# Substitutions in a minibinder against a TusE/DsrC/DsvC family sulfur relay protein

The target is a TusE/DsrC/DsvC family sulfur relay protein from Gammaproteobacteria.

Target sequence: MSDSGDFIEQYDRPAVSDPSDPFAGLDPWDEEKARQLAAEEGIELTDDHWQILRALRAHYAEREGKLQAVETLRFMEEQVRSHQLKDLYKLFPNGPVRQATKIAGIPTPHEAVDPHFGSVM

Starting binder sequence: SLKALKKRRHEIMKRIAKKQDIPIPKYDKNGNPVPGPGYFGPNSIAIEMAKDPKDKKELKEVIKQIKKAQ

Backbone model:
Amino acid sequence: MSDSGDFIEQYDRPAVSDPSDPFAGLDPWDEEKARQLAAEEGIELTDDHWQILRALRAHYAEREGKLQAVETLRFMEEQVRSHQLKDLYKLFPNGPVRQATKIAGIPTPHEAVDPHFGSVM
Amino acid sequence: SLKALKKRRHEIMKRIAKKQDIPIPKYDKNGNPVPGPGYFGPNSIAIEMAKDPKDKKELKEVIKQIKKAQ
């Protein structure tokens, strides 16, 4: 009375795991998790923080999980209305790239190896 | 010496922080920046934050010398 393959009457994969999904290897993230991570950094999240955090997660996905430190800083500066670094530091005083990527639940970009340090021509 | 190079690096970083109107970064006993107000992160970030071309050139040079000395 049993048929091979008959135990798949519905889509049994909880939370779709897409191998190309850059979030597949990361912990679940939601507003509660973000506030917990922010509290570890001494930050109370405001709307200005949330705008940057959501933009940063979208950017991480667009880059297919391949963020670089300088590019991420430039992106974050663009998300602040003034485009000024000092205003970004007001939101993330202890290192905007480090703090924001931590709170956004995405990997903090490693310092790129500086092989091009003297080759900017 | 490596210690002298790291001290020069942190003086340049303090100058950058002052020009950017952000808090002055703190340094450990080895001359490395530590997390806290004004922390830049990796060296590539510090170079990007150096908007004055003279500071950027000096910082690039000292970082290159530190990397060579390590």

All structures and binding effects here are computed predictions, not measurements.

## Round 1: p.Pro37Asp, p.Phe40Leu and p.Asn43Glu

The variant with p.Pro37Asp, p.Phe40Leu and p.Asn43Glu is one to drop, predicted to bind far worse than the starting design, our first template. In the template, loop residues Pro37 and Phe40 only graze the target, while Asn43 in helix 2 hydrogen-bonds through its backbone to target Glu111. The variant has no reliable placement. A new carboxylate near Glu111 could be repelled, and losing proline could loosen the loop, but these effects cannot be separated.

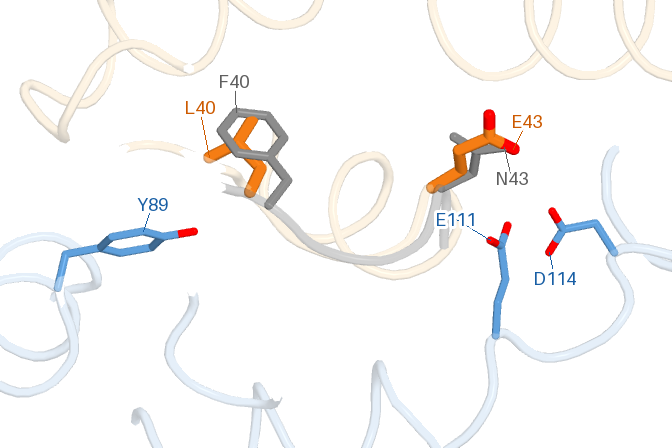
The p.Asn43Glu and p.Phe40Leu substitutions, overlaid on the earlier pose near target Tyr89, Glu111 and Asp114, with old side chains gray, new ones orange and target residues blue. Throughout, dashed lines are the polar contacts of just the one model drawn; the text counts only contacts that most of the models share.

## Round 2: p.Gln20Leu

With p.Gln20Leu, predicted affinity for the target falls sharply. Gln20, in the binder's first helix, rests against target Leu85, and the variant cannot be positioned with any certainty. Leucine would seem a natural partner for another leucine, so the local chemistry does not explain this. The template stays.

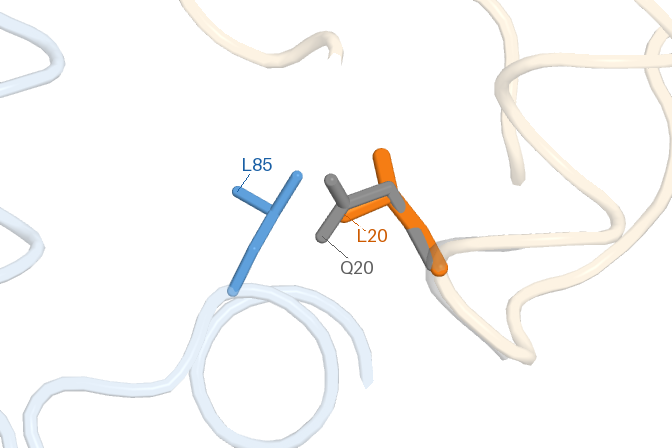
The p.Gln20Leu variant overlaid on the earlier pose, beside target Leu85.

## Round 3: p.Phe40Met

Under p.Phe40Met, modelled binding is better, and this variant becomes the template. Binder position 40 makes only glancing contact with target Tyr89, before and after. A flexible methionine may fit the loop more easily than a rigid ring, though the contacts show no reason for the gain.

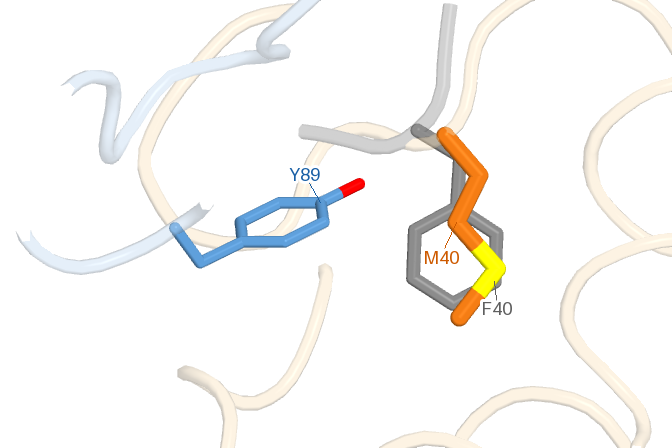
The p.Phe40Met substitution beside target Tyr89.

## Round 4: p.Gln20Leu

The p.Gln20Leu variant, now built with Met40, is a keeper, predicted to bind better. Binder Leu20 lies against target Leu85 just as glutamine did, plausibly making a better hydrophobic match. The same substitution did badly alongside Phe40, so its predicted value depends on the background. The template now carries Leu20 and Met40.

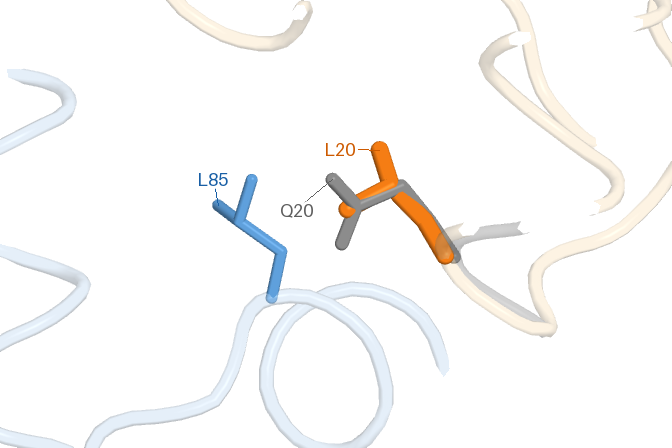
The p.Gln20Leu substitution next to target Leu85.

## Round 5: p.Asp21Glu

In the event of p.Asp21Glu, affinity will probably stay put. Asp21, in the loop after the binder's first helix, lies along target Lys86 and forms a salt bridge with it. Glutamate keeps both interactions, the flexible lysine presumably accommodating the extra methylene. The template retains aspartate.

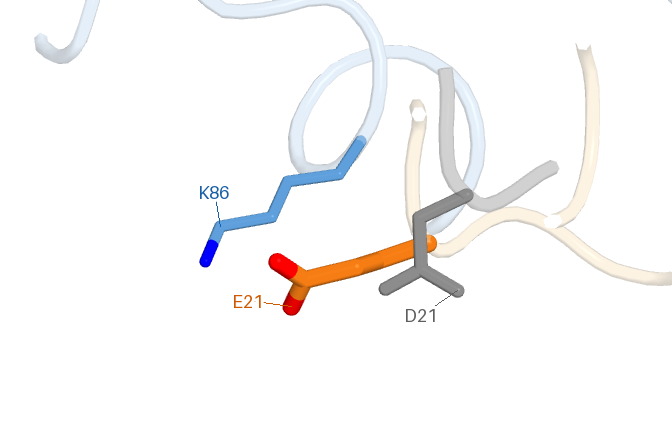
The p.Asp21Glu substitution with target Lys86.

## Round 6: p.Ile22Asn

Under p.Ile22Asn, predicted binding is far worse. Binder Ile22 is a loop residue seated against target Tyr89, and with asparagine there is no dependable pose. A polar amide is probably a poor replacement for a branched hydrocarbon beside that aromatic ring. Isoleucine stays.

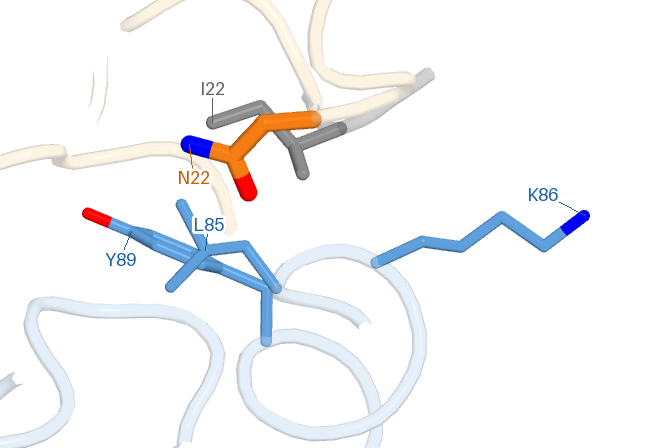
The p.Ile22Asn variant overlaid on the earlier pose, near target Leu85, Lys86 and Tyr89.

## Round 7: p.Gly38Ile

The p.Gly38Ile variant is discarded, as it is expected to bind far worse. Binder Gly38 makes a backbone-to-backbone hydrogen bond with Pro93 in a target loop, whereas the variant finds no convincing position. Such a close approach may need glycine's small size or conformational freedom, and a β-branched residue offers neither.

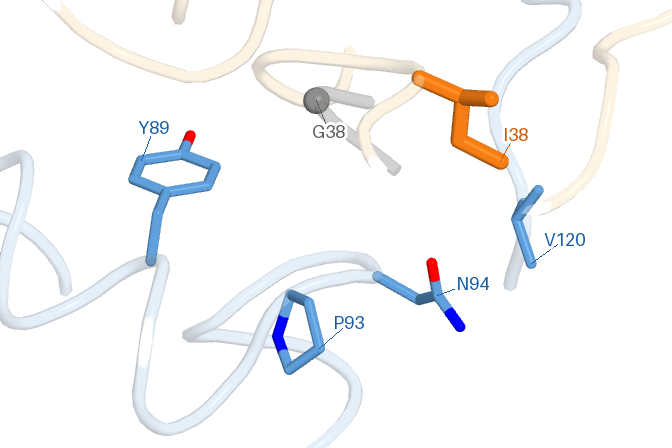
The p.Gly38Ile substitution near target Tyr89, Pro93, Asn94 and Val120.

## Round 8: p.Ile45Val, p.Lys51Phe and p.Ile63Glu

With p.Ile45Val, p.Lys51Phe and p.Ile63Glu together, computed affinity drops steeply, so the template stands. In the template, Ile45 of helix 2 contacts target Ala69 and Val97, loop residue Lys51 pairs with target Glu77, and Ile63 of helix 3 brushes target Met121. The variant's placement is unresolved. Phenylalanine cannot keep the salt bridge, and glutamate might disturb the binder's own packing, but no single cause is isolated.

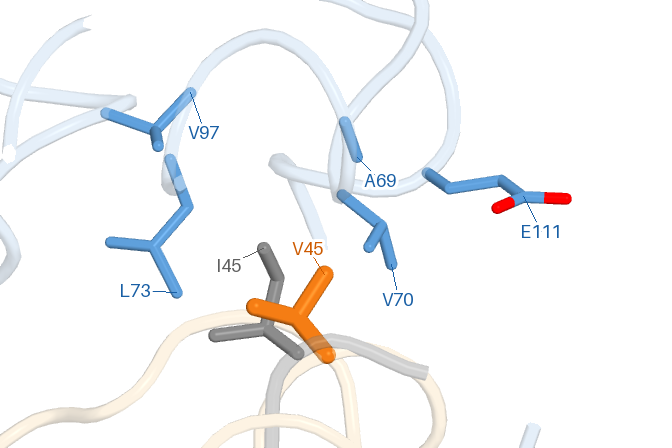
The p.Ile45Val substitution overlaid on the earlier pose, among target Ala69, Val70, Leu73, Val97 and Glu111.

## Round 9: p.Ile45Ser

Under p.Ile45Ser, modelled binding is essentially unaffected. The binder trades isoleucine's contacts with target Ala69 and Val97 for light touches on Ala69, Val70 and Leu73. Meanwhile, binder Tyr39 gains contact with target Gly95, and binder Pro42 with Ala69, which may compensate. Bulk at position 45 looks dispensable, making valine a less likely culprit in round 8. The template keeps Ile45.

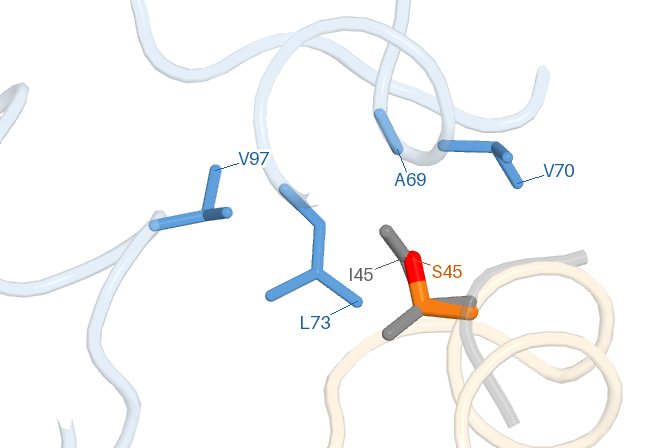
The p.Ile45Ser substitution facing target Ala69, Val70, Leu73 and Val97.

## Round 10: p.His10Phe, p.Ile22Leu and p.Tyr39Phe

The variant combining p.His10Phe, p.Ile22Leu and p.Tyr39Phe is set aside, with far worse predicted binding. Position 10, in helix 1, has no lasting contact with the target either way. Binder Leu22 still meets target Tyr89 and adds Lys86, while binder Phe39 keeps the backbone hydrogen bond to Tyr89 and adds contact with target Asn94. The pose shifts, but these local additions do not account for the loss.

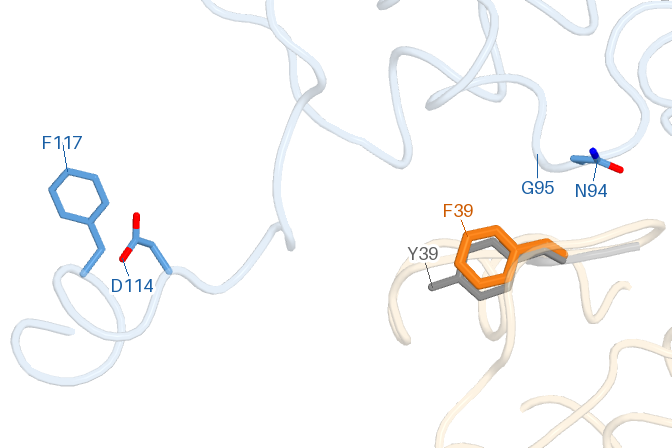
The p.Tyr39Phe substitution near target Asn94, Gly95, Asp114 and Phe117.

## Round 11: p.Ala4Glu, p.Leu20Gln and p.Asn43Tyr

In the event of p.Ala4Glu, p.Leu20Gln and p.Asn43Tyr, affinity will probably decrease, and the template is unchanged. Position 4, in helix 1, stays clear of the target. Binder Gln20 still meets target Leu85, but Tyr43 loses the contact asparagine had with target Met121.

The binder shifts, gaining a contact from its Tyr39 to target Gly95 but losing those from its Ile45 to target Ala69 and its Glu48 to target Arg74. Binder Lys51 also comes close to the like-charged Arg74. Undoing Leu20 may contribute, given round 4, though the effects are mixed together.

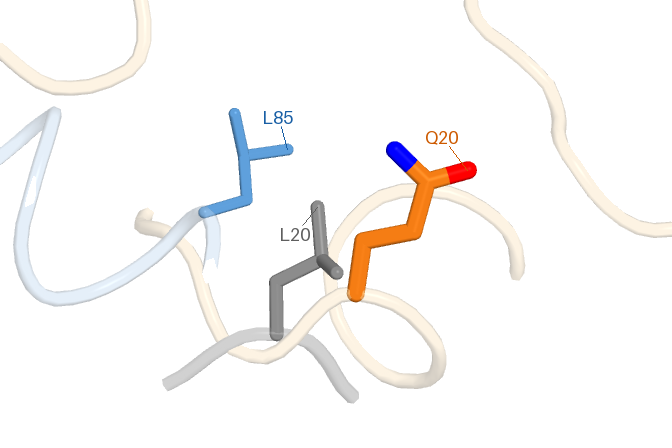
The p.Leu20Gln substitution beside target Leu85.

## Round 12: p.Ile16Val, p.Tyr27Glu and p.Pro42Ser

Under p.Ile16Val, p.Tyr27Glu and p.Pro42Ser, predicted binding is better, and all three enter the template. Neither position 16 in helix 1 nor position 27 in the loop holds the target, before or after. Binder Pro42 simply leaned on target Glu111, whereas serine hydrogen-bonds to that residue's backbone and contacts target Ala112.

The pose shifts as well: binder Met13 and Pro33 now meet target Phe117, and binder Asp28 hydrogen-bonds to target Ser119. Engaging this C-terminal stretch is a plausible source of the gain. Serine supplies a hydrogen-bond donor that proline lacks, but the other two substitutions could equally have helped reshape the binder.

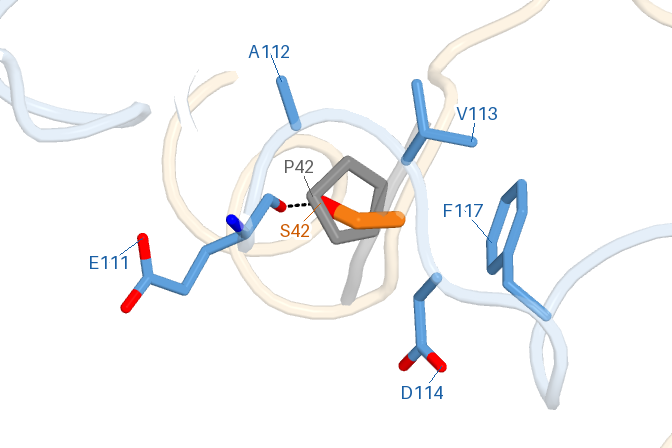
The p.Pro42Ser substitution with target Glu111, Ala112, Val113, Asp114 and Phe117.

## Round 13: p.Asp21Lys

The p.Asp21Lys variant brings no predicted gain or loss. Binder Lys21 still lies against target Lys86, but the salt bridge is gone. Since aspartate, glutamate and lysine all serve, contact along the side chain may matter more here than charge. Asp21 remains in the template.

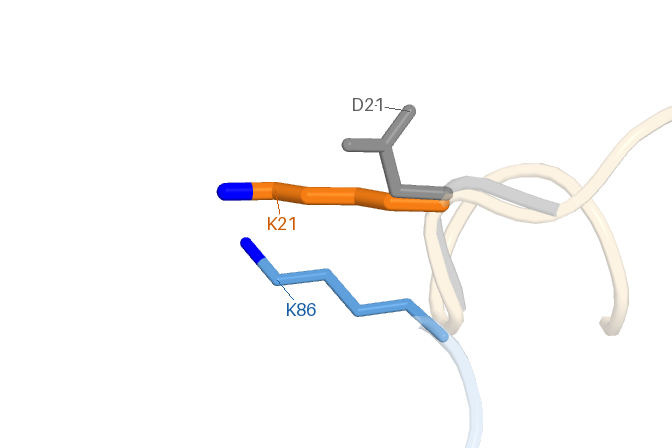
The p.Asp21Lys substitution next to target Lys86.

## Round 14: p.Gly41Gln

With p.Gly41Gln, affinity is expected to hold steady. In the binder's loop, Gly41 forms a main-chain hydrogen bond with the backbone of target Asp114. Glutamine instead reaches target Gly95 and Val97, hydrogen-bonding to the backbone of Val97 and Arg98.

Binder Asn43 now bonds to Asp114, and binder Arg9 to the backbone of target His116. Against that, binder Asp28 and Pro33 lose their hydrogen bonds to target Ser119, and binder Ile45 leaves target Leu73. It looks like an even exchange, and the template keeps glycine.

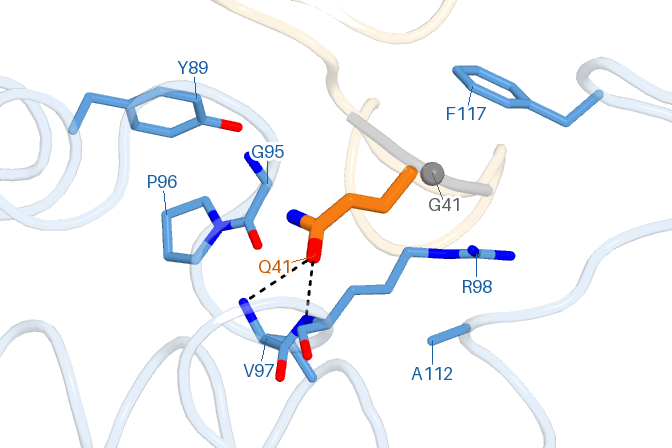
The p.Gly41Gln substitution near target Gly95, Val97, Arg98 and Phe117.

## Round 15: p.Asn32Leu, p.Gly41Ala and p.Lys51Leu

Under p.Asn32Leu, p.Gly41Ala and p.Lys51Leu, all in binder loops, modelled binding is far worse, and none is kept. Binder Leu32 retains target Ser119 but loses Gly118. Ala41 preserves the backbone bond to target Asp114, while Leu51 gives up the salt bridge to target Glu77.

Further off, binder Met13, Leu20 and Asp21 part from target Phe117, Leu85 and Lys86, respectively. This wider loosening may explain the decline. With glutamine tolerated at position 41, the mere presence of a side chain there is an unlikely cause.

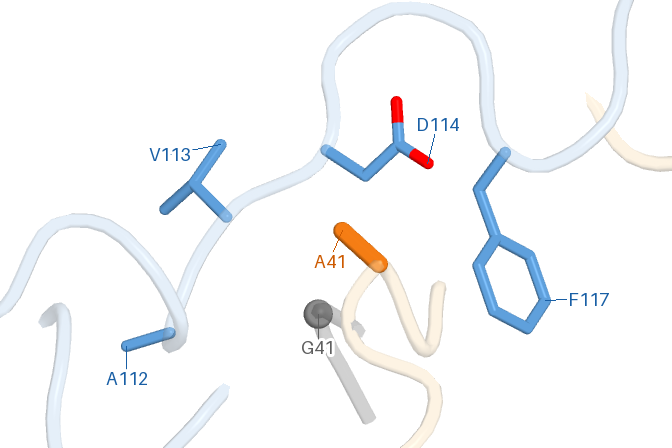
The p.Gly41Ala substitution beside target Ala112, Val113, Asp114 and Phe117.

## Round 16: p.Ile22Phe

The p.Ile22Phe variant is another to drop, predicted to bind far worse. Phenylalanine still contacts target Tyr89, but neighbouring binder Asp21 loses both its contact and its salt bridge with target Lys86. Target Gly118 also exchanges binder Asn32 for Pro33. Round 13 suggests the salt bridge is expendable, so the larger ring more likely hurts by displacing the loop. Taken with asparagine, it suggests position 22 needs the right shape as well as hydrophobicity.

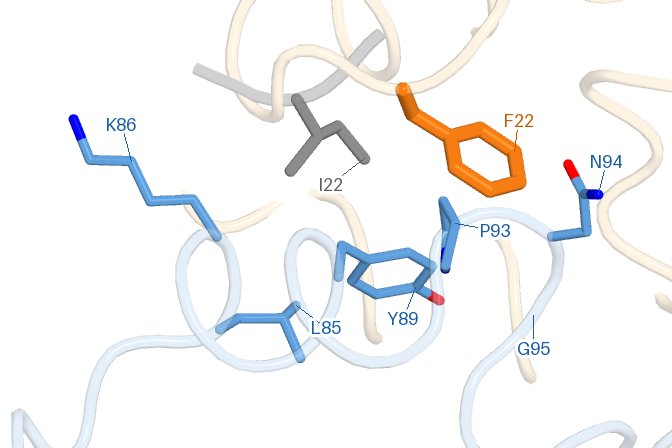
The p.Ile22Phe substitution near target Leu85, Lys86, Tyr89 and Pro93.

## Round 17: p.Asn32Ser, p.Tyr39Met and p.Glu48Val

In the event of p.Asn32Ser, p.Tyr39Met and p.Glu48Val, affinity will probably change little, and the template stays. Binder Ser32 lets go of target Gly118 and Ser119. Met39 keeps the backbone bond to target Tyr89 and the contact with Phe117, and adds Ser119. In helix 2, Val48 retains target Val70 but loses Leu73 and Arg74, salt bridge included.

Binder Met49 picks up Leu73, while binder Asp28 and Lys51 lose their polar links to target Ser119 and Glu77. New nonpolar contacts may offset these losses; in this combination, neither salt bridge appears essential.

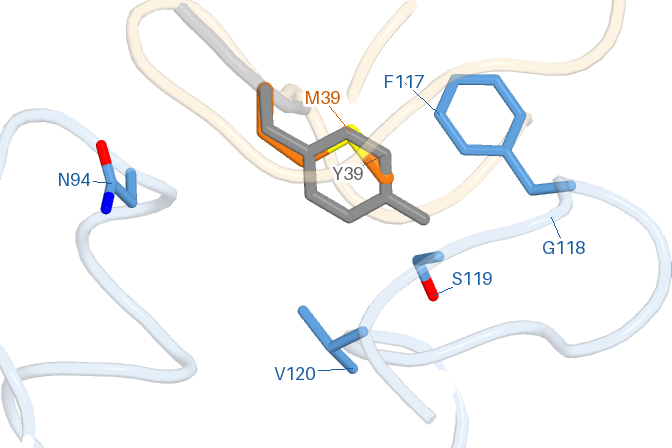
The p.Tyr39Met substitution near target Asn94, Phe117, Gly118 and Ser119.

## Round 18: p.Leu20Gln, p.Ser42Pro and p.Asn43Tyr

Under p.Leu20Gln, p.Ser42Pro and p.Asn43Tyr, predicted binding is worse, so none is adopted. Binder Gln20 stays against target Leu85. Pro42 contacts target Glu111 but gives up serine's hydrogen bond and its contact with Ala112. Tyr43 keeps target Phe117 and adds contact and a backbone hydrogen bond with Asp114.

Binder Asp28 and Pro33 lose their bonds to target Ser119, and binder Asn32 leaves target Gly118. A looser hold on the target's tail is a reasonable explanation, although Gln20 and Tyr43 also featured in the decline in round 11.

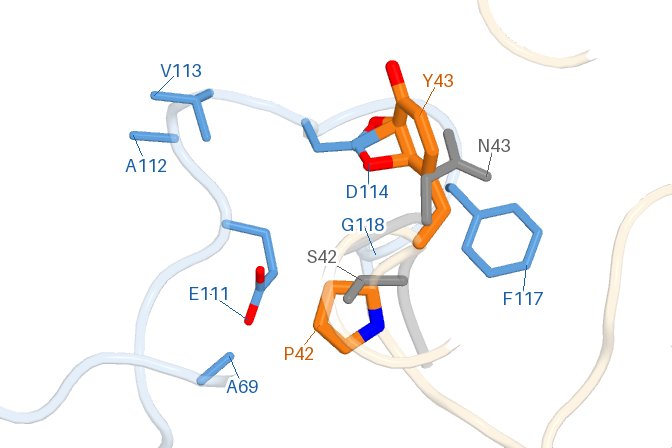
The p.Ser42Pro and p.Asn43Tyr substitutions near target Glu111, Ala112, Asp114 and Phe117.

## The final design

The best design is the template from round 12, carrying p.Ile16Val, p.Gln20Leu, p.Tyr27Glu, p.Phe40Met and p.Pro42Ser. It is predicted to bind far better than the starting design, with a confidently modelled interface.

Final binder sequence: SLKALKKRRHEIMKRVAKKLDIPIPKEDKNGNPVPGPGYMGSNSIAIEMAKDPKDKKELKEVIKQIKKAQ

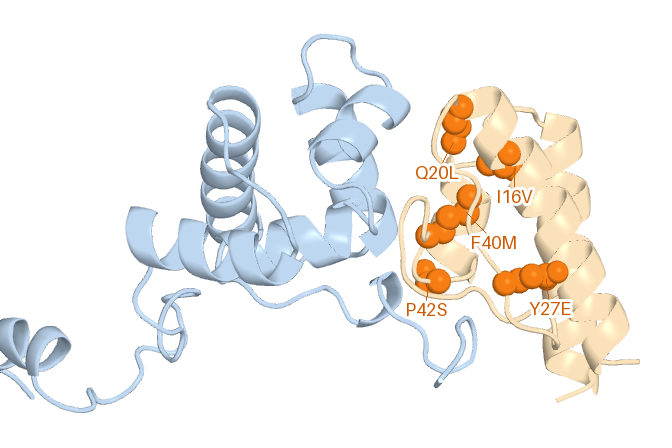
The whole final complex, with the target pale blue, the binder pale orange and side chains that differ from the start as orange spheres.

## What this target wants from a binder

The predictions favor nonpolar side chains against target Leu85 and Tyr89, supplied by binder Leu20, Ile22 and Met49. Isoleucine is preferred at 22, where both a polar amide and a larger ring fare badly. Methionine is favored over phenylalanine at 40, and leucine at 20 helps only in the backgrounds that carry it.

They also favor a binder loop that approaches closely enough for backbone hydrogen bonds: Gly38 to target Pro93, Tyr39 to target Tyr89, Gly41 to target Asp114, and Ser42 to target Glu111. Bulk is best avoided at 38, although 41 accepts glutamine. In the best model, binder Met13, Pro33, Tyr39 and Asn43 gather around target Phe117, with binder Arg9 bonding to its backbone and binder Asp28 and Pro33 to target Ser119. That hold on the tail arrives with Val16, Glu27 and Ser42, which are best kept as a set.

Binder Ile45 and Glu48 cover the target helix bearing Ala69, Val70, Leu73 and Arg74, but this region appears more forgiving of smaller side chains. The salt bridges from binder positions 21, 48 and 51 can also be lost without a clear predicted cost, though both variants with a hydrophobic residue at 51, made alongside other substitutions, do poorly. Overall, the predictions favor preserving the fit around target Leu85, Tyr89 and the C-terminal tail over any particular charge pair.